# Fitting a helical minibinder to a histidine kinase

The starting design is a 63-residue minibinder that lays its two helices across a mostly helical surface of a histidine kinase from Rhodobacterales.

Target sequence: MKIRDVLKAKAQRALVTLPQGETLRAAAERLSQERIGTVVISNDGTQADGILSERDIVRRLASEGAGALERKVEEVMTRNVITCDPDETLDAALATMTDGRFRHMPVVEGGGMIGILSLGDAVKARLDEVAYERDAMEEMIKGH

Starting design: MSDFSESEYFEYLERETRIALEILQDSDDDDEIFAAAKRVMRLSRLGARARRRILRKLARALN

Here is the predicted structure of the unmutated complex.
Amino acid sequence: MKIRDVLKAKAQRALVTLPQGETLRAAAERLSQERIGTVVISNDGTQADGILSERDIVRRLASEGAGALERKVEEVMTRNVITCDPDETLDAALATMTDGRFRHMPVVEGGGMIGILSLGDAVKARLDEVAYERDAMEEMIKGH
Amino acid sequence: MSDFSESEYFEYLERETRIALEILQDSDDDDEIFAAAKRVMRLSRLGARARRRILRKLARALN
Repeated sequence: MKIRDVLKAKAQRALVTLPQGETLRAAAERLSQERIGTVVISNDGTQADGILSERDIVRRLASEGAGALERKVEEVMTRNVITCDPDETLDAALATMTDGRFRHMPVVEGGGMIGILSLGDAVKARLDEVAYERDAMEEMIKGH
Repeated sequence: MSDFSESEYFEYLERETRIALEILQDSDDDDEIFAAAKRVMRLSRLGARARRRILRKLARALN
């Protein structure tokens, strides 16, 4: 199974990005509107400048109080984002995220971002694959 | 008997992978999350081995 297949299975939503100059308040609002837990930070929509999660925002609120909402996302985001290619295998992506202990990778093709893969997405894709294999085995057994 | 046992084995793999997914969705503990991810990788390897074995067995039966 390839990362490209996982992105197709997620149903095609436009990739959500925010520029570096946005506030944490704006980021929290966008995460809520889109019903997502993590957003890619990008000034040009093609380069992954950083990743920002709900957990990052909550951590800042806990340490700084409500004033944290006025900080810019570039001050809080995870930098040095690890990306992947859609022709890489799901197993390679799982290993990369697990070994590096991070939960999201933007998917890049032809110099631009085409999606984002989460650890949850990868495991869900594996679950669907195992369920399909079980059903296929049952049909072969019934047919013989 | 062995064909039915193999079907039950894939049901086990599915159940264990589902448990791991629930951990990834519900846990706030990074150690628990990445341990669950490691378990999925191991389950995936076991599933691939089992699938190859079953396919070879079926190919022999059809020839």

The binder's first helix follows the target helix running from L119 to I141. Binder L21 and L24 lie near target V123, while binder E14 forms a salt bridge with target R134. On the second helix, binder F34 rests against target L119 and loop residues R101, F102 and R103. Nearby, binder D30 and D31 pair with target R55 and R101, respectively.

All structures and binding effects described here are computed predictions, not laboratory measurements. Each variant is made from, and compared with, the best design so far, called the template, and mutations always refer to the binder.

## 1. What does S44A do?

S44A ranks higher than the starting design. On the binder's second helix, serine lies against target R126 and hydrogen-bonds to it. Alanine keeps the contact without the bond. Its stronger helix preference, or a better match to the arginine's nonpolar stem, may outweigh that loss. This variant becomes the template.

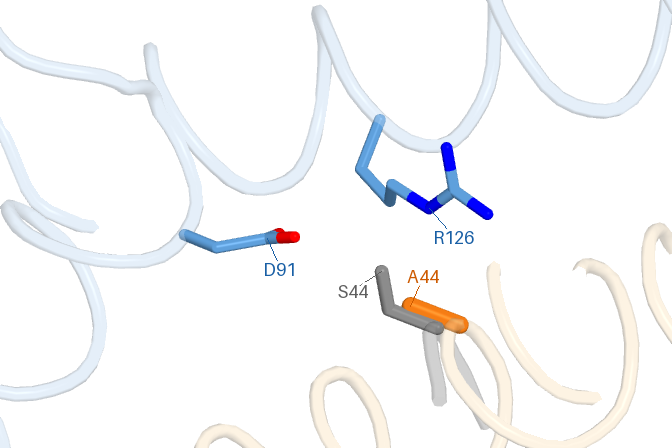
S44A beside target D91 and R126, with the old side chain in gray, the new one in orange and target residues in blue. Dashes in these pictures mark polar contacts in a single prediction; a bond that most other predictions lack is treated as absent in the text.

## 2. How do L21R and K57N fare together?

The pair ranks far lower, and the template stays. In the first helix, binder L21 nestles against target G120, V123 and K124. Arginine leaves that patch for target L127 and a salt bridge with D128, and other contacts along the helix rearrange. Binder position 57 makes no consistent contact in either form. The lost leucine packing is therefore the likelier cause, although this variant cannot separate the mutations.

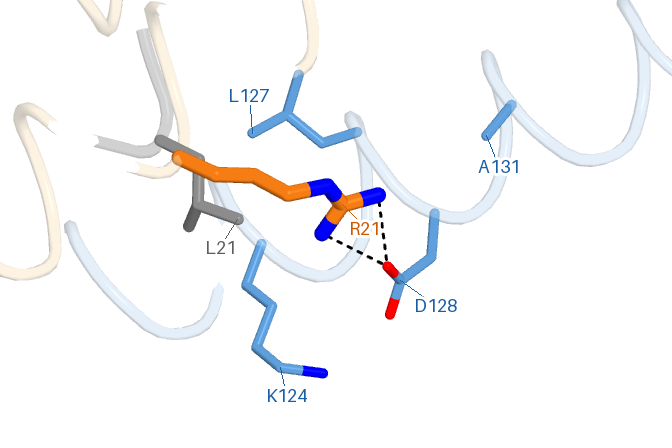
L21R with target K124, L127, D128 and A131, the old binder overlaid on the new pose.

## 3. What follows from A50I?

The ranking is essentially unchanged, so A50I is not kept. Neither alanine nor isoleucine at this second-helix position touches the target consistently, which suggests that the extra hydrophobic bulk has nothing to engage.

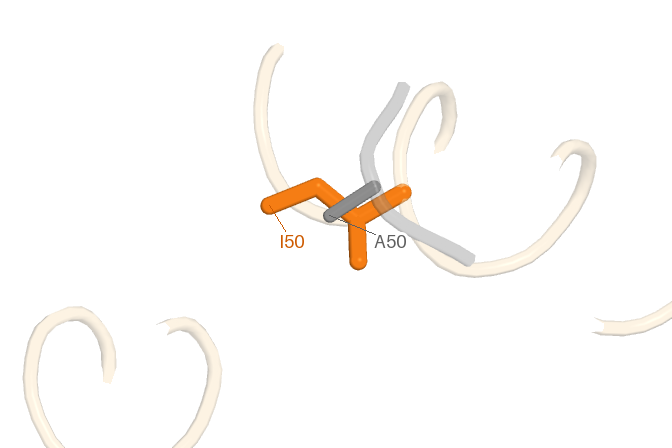
A50I, with no target residue near enough to be drawn.

## 4. How does L21M compare?

L21M is predicted to bind far worse and is set aside. Methionine keeps target V123 but trades G120 and K124 for L127. Binder D3, F10 and E14 also lose contacts, while binder R51 gains one with target E133. Since methionine is hydrophobic too, the site seems to need leucine's compact, branched shape, which arginine also lacks.

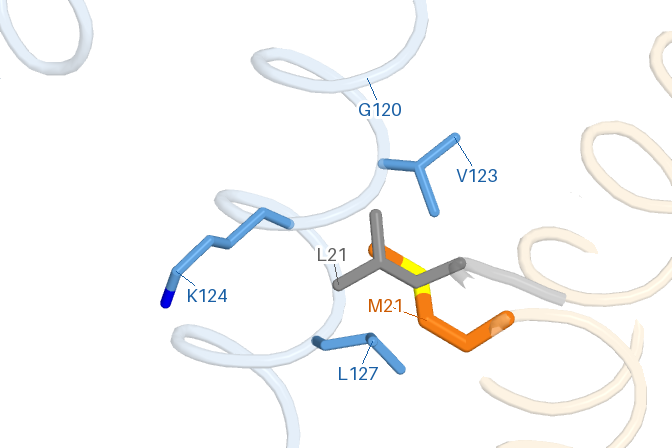
L21M among target G120, V123, K124 and L127.

## 5. What happens with S7L and T17M?

This variant is superior by the score. Binder S7 hydrogen-bonds to target E138, whereas leucine lies against target M137, E138 and I141. Further along the first helix, position 17 keeps target L127 and exchanges R126 for V130. Binder F4, F10 and E11 gain contacts, while binder V40 and M41 lose some.

Larger nonpolar side chains plausibly cover the target's hydrophobic stripe more fully, though neither mutation can be credited alone. Both enter the template.

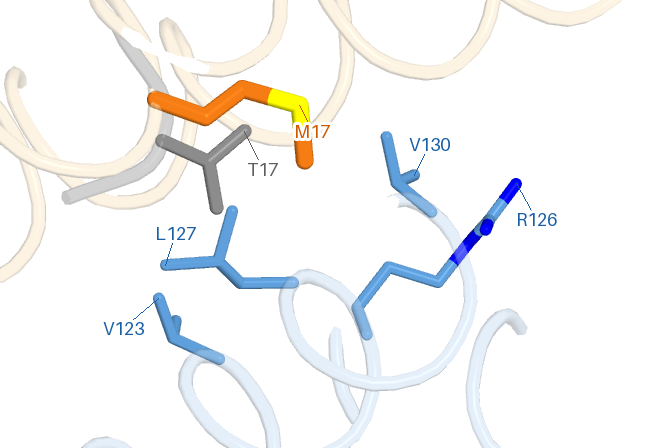
T17M with target V123, R126, L127 and V130.

## 6. Where do E14D and L21R place the design?

They place it far below the template, and neither is kept. The shorter binder D14 retains the salt bridge to target R134 but loses target V130 and A131. Binder R21 again leaves target V123 and K124 for L127 and D128, and the binder shifts on the target. This fits a preference for leucine at 21, with the share due to E14D unknown.

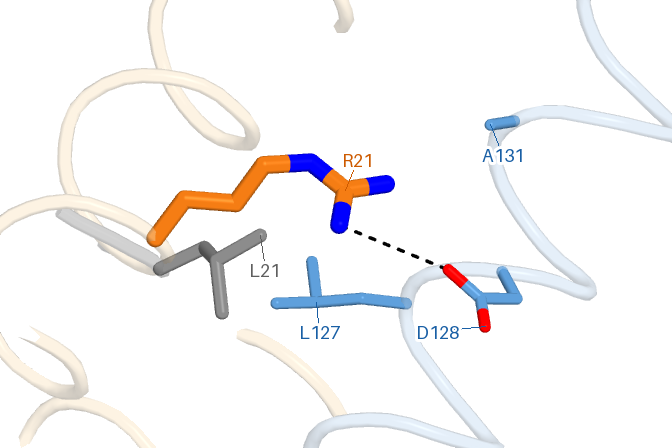
L21R near target L127, D128 and A131, with the old binder superimposed on the new pose.

## 7. What is the effect of D3N?

D3N ranks level with the template and is not adopted. Near the binder's N-terminus, aspartate and asparagine both touch target I141, and binder I54 now reaches that residue too. Charge appears to matter little at this edge of the interface.

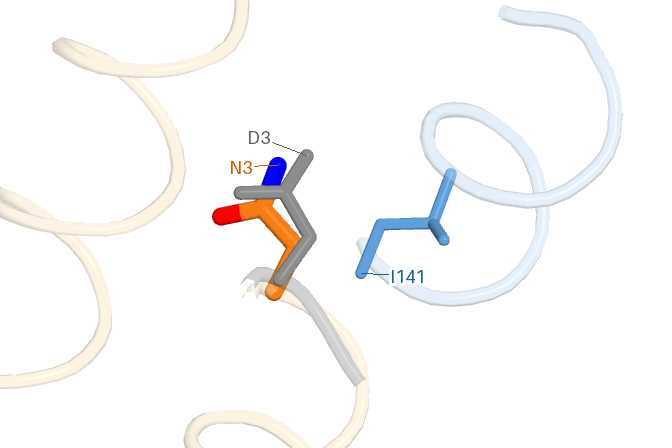
D3N next to target I141.

## 8. How does K38R fare?

Predicted binding is about the same, so lysine stays. In the second helix, either side chain rests on target T98. Arginine preserves the positive charge and long stem without finding a new partner.

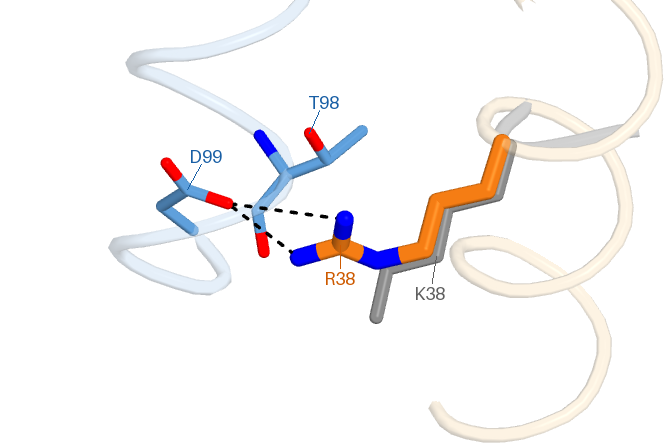
K38R with target T98 and D99.

## 9. What comes of G47A?

G47A ranks better and joins the template. The glycine, in the binder's second helix, has no lasting target contact, and alanine only grazes target V130. So light a touch hardly explains the gain. Alanine favors a helical backbone much more than glycine does, so it may steady the binder itself.

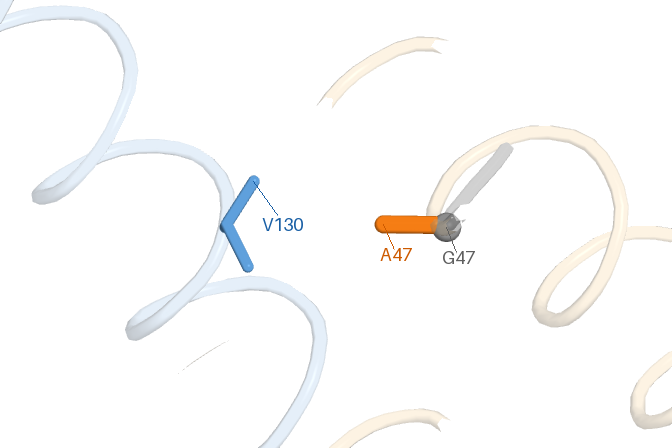
G47A beside target V130.

## 10. Where does K38F rank?

It ranks alongside the template, which is retained. Binder K38 lies against target T98, while phenylalanine merely brushes it. The ring apparently finds no pocket, and loosening this contact seems to cost little.

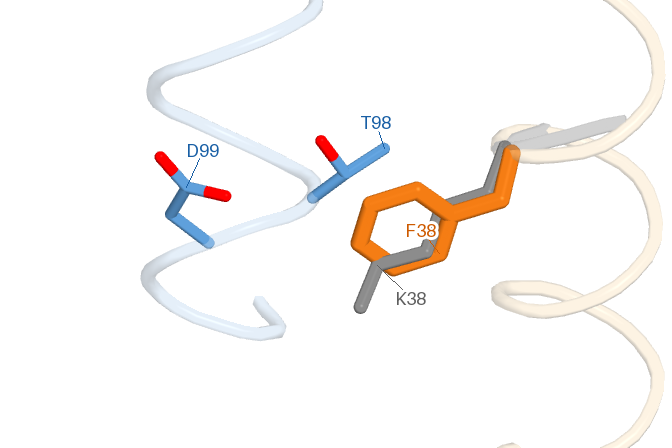
K38F near target T98 and D99.

## 11. What do D31N and K38N do together?

The pair is neither superior nor inferior by the score and is left out. Early in the second helix, binder N31 replaces a salt bridge to target R101 with a hydrogen bond. Binder N38 only skims target T98. A neutral polar partner for the target arginine seems sufficient, at least in this combination.

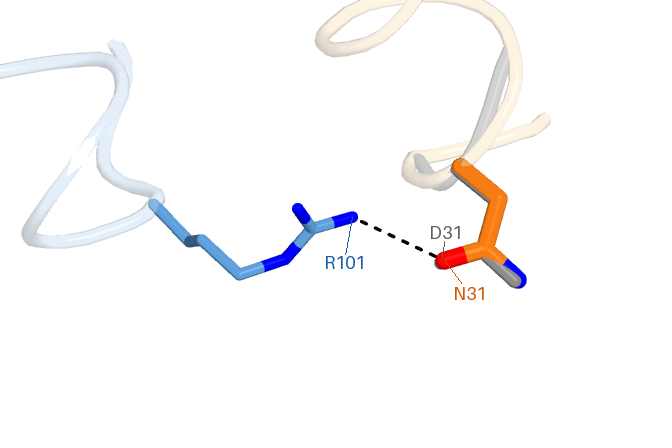
D31N with target R101.

## 12. How does the design respond to F10T?

Its rank hardly moves, and the template stands. In the first helix, binder F10 spans target V130, R134 and M137, while threonine reaches only R134. Binder E14 also loses target V130, and the backbone hydrogen bond between binder D28 and target R55 disappears. The contacts do not explain why these losses are tolerated.

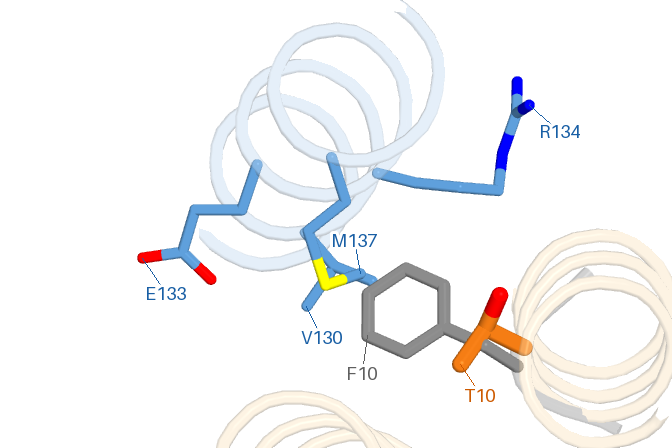
F10T among target V130, E133, R134 and M137.

## 13. What results from L24M?

L24M is predicted to bind about as well as the template and is not carried forward. Methionine covers target L119 and V123 just as leucine does, and binder D30 gains a salt bridge to target R103. The same exchange is costly at binder position 21, one helical turn away, so position 24 appears less particular about shape.

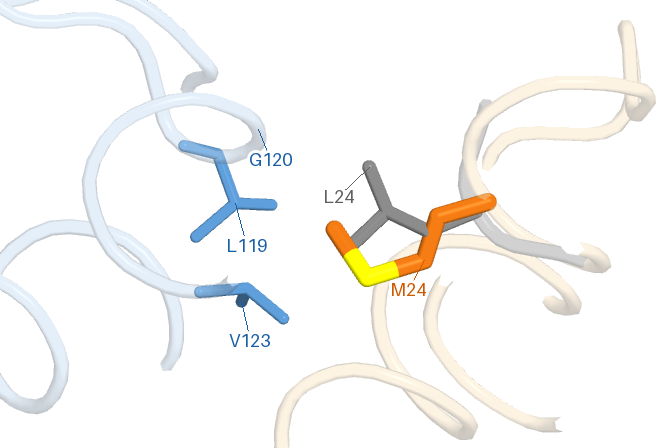
L24M with target L119, G120 and V123.

## 14. How does L58Y compare?

The two designs rank about equally, and leucine remains. Late in the second helix, binder L58 meets target M140 and I141. Tyrosine keeps M140 and swaps I141 for the target's terminal H144, perhaps an even trade at the rim of the interface.

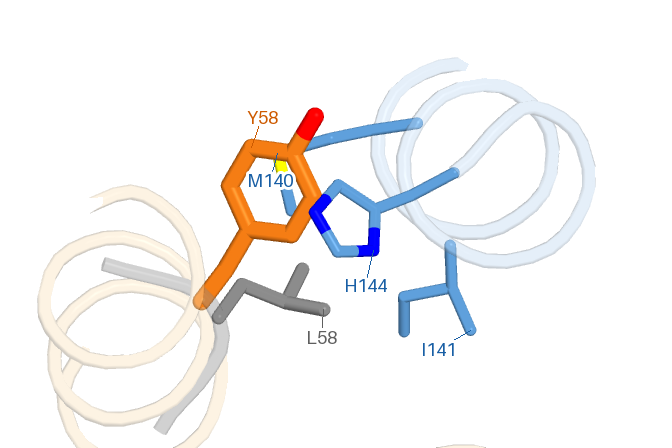
L58Y beside target M140, I141 and H144.

## 15. What happens with F10D and K38E?

This variant ranks worse and is dropped. Binder D10 forms a salt bridge with target R134 but gives up the ring's packing against V130, R134 and M137. Binder E38 still touches target T98. Elsewhere, binder R51 gains contacts with target V130 and E133, while binder L7, E14 and D28 lose some.

Because F10T is tolerated, losing the ring is an incomplete explanation. Negative charge may be unwelcome beside the target's nonpolar V130 and M137, near its acidic D99, or in both places.

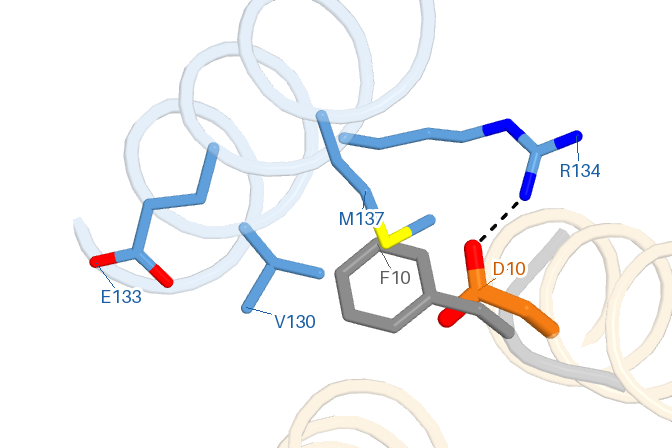
F10D with target V130, E133, R134 and M137.

## 16. Where do E14D and F34L rank?

Together they rank far lower, leaving the template unchanged. Binder D14 again holds target R134 but loses V130 and A131. Binder L34 keeps target T98 and R101 but lacks the phenylalanine's contacts with F102, R103 and L119. Binder D28 also loses its backbone hydrogen bond with target R55.

A broad aromatic ring may be needed to span this loop and the adjacent helices. However, neither mutation is tested alone, and E14D could account for some or all of the drop.

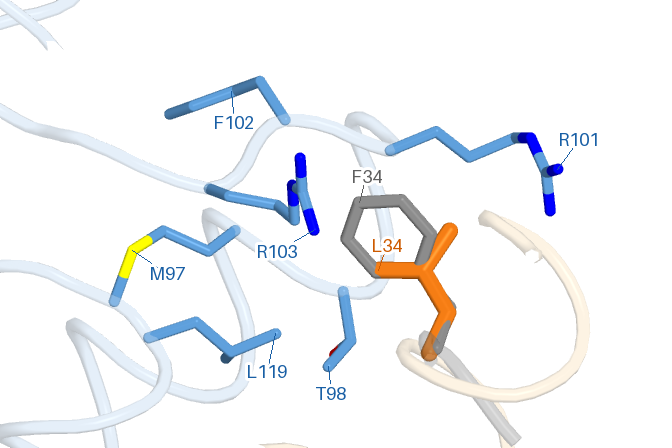
F34L among target M97, T98, R101, F102, R103 and L119.

## The resulting design

The best design is variant 9, which carries S7L, T17M, S44A and G47A. It ranks far higher than the start, and its interface is predicted with confidence.

Final sequence: MSDFSELEYFEYLEREMRIALEILQDSDDDDEIFAAAKRVMRLARLAARARRRILRKLARALN

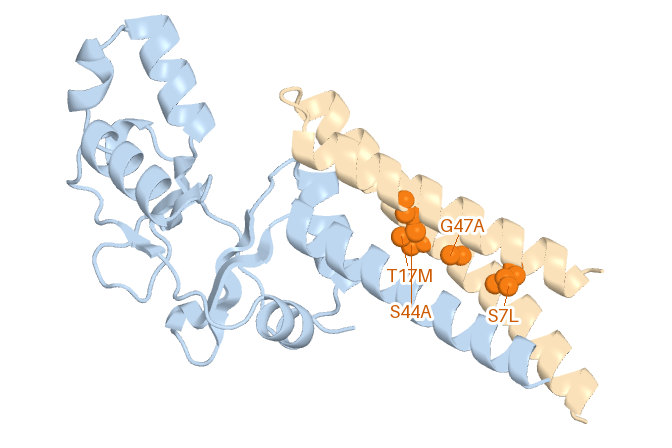
The final complex, with the target in pale blue, the binder in pale orange and side chains that differ from the start as orange spheres.

## What this target wants from a binder

The predictions favor nonpolar coverage of the target helix from L119 to I141. The clearest preference is for leucine at binder position 21, against target V123 and K124. Binder L7 and M17, favored as a pair, extend the coverage. Alanine is preferred over serine at binder position 44 and over glycine at 47, possibly because it supports the helix.

The predictions also favor keeping binder F34 against the target's R101 to R103 loop and binder E14 paired with target R134, although that evidence comes from combined mutations. Binder D30 and D31 supply polar partners for target arginines. Binder positions 3, 24, 50 and 58 tolerate the substitutions tried, as do 10 and 38 when the replacement is not acidic.

The changes to avoid are long, flexible side chains at binder position 21, shortening 14 and 34 together, and acids at both 10 and 38. Every variant here that trades a residue's hydrophobic packing for a new salt bridge ranks lower.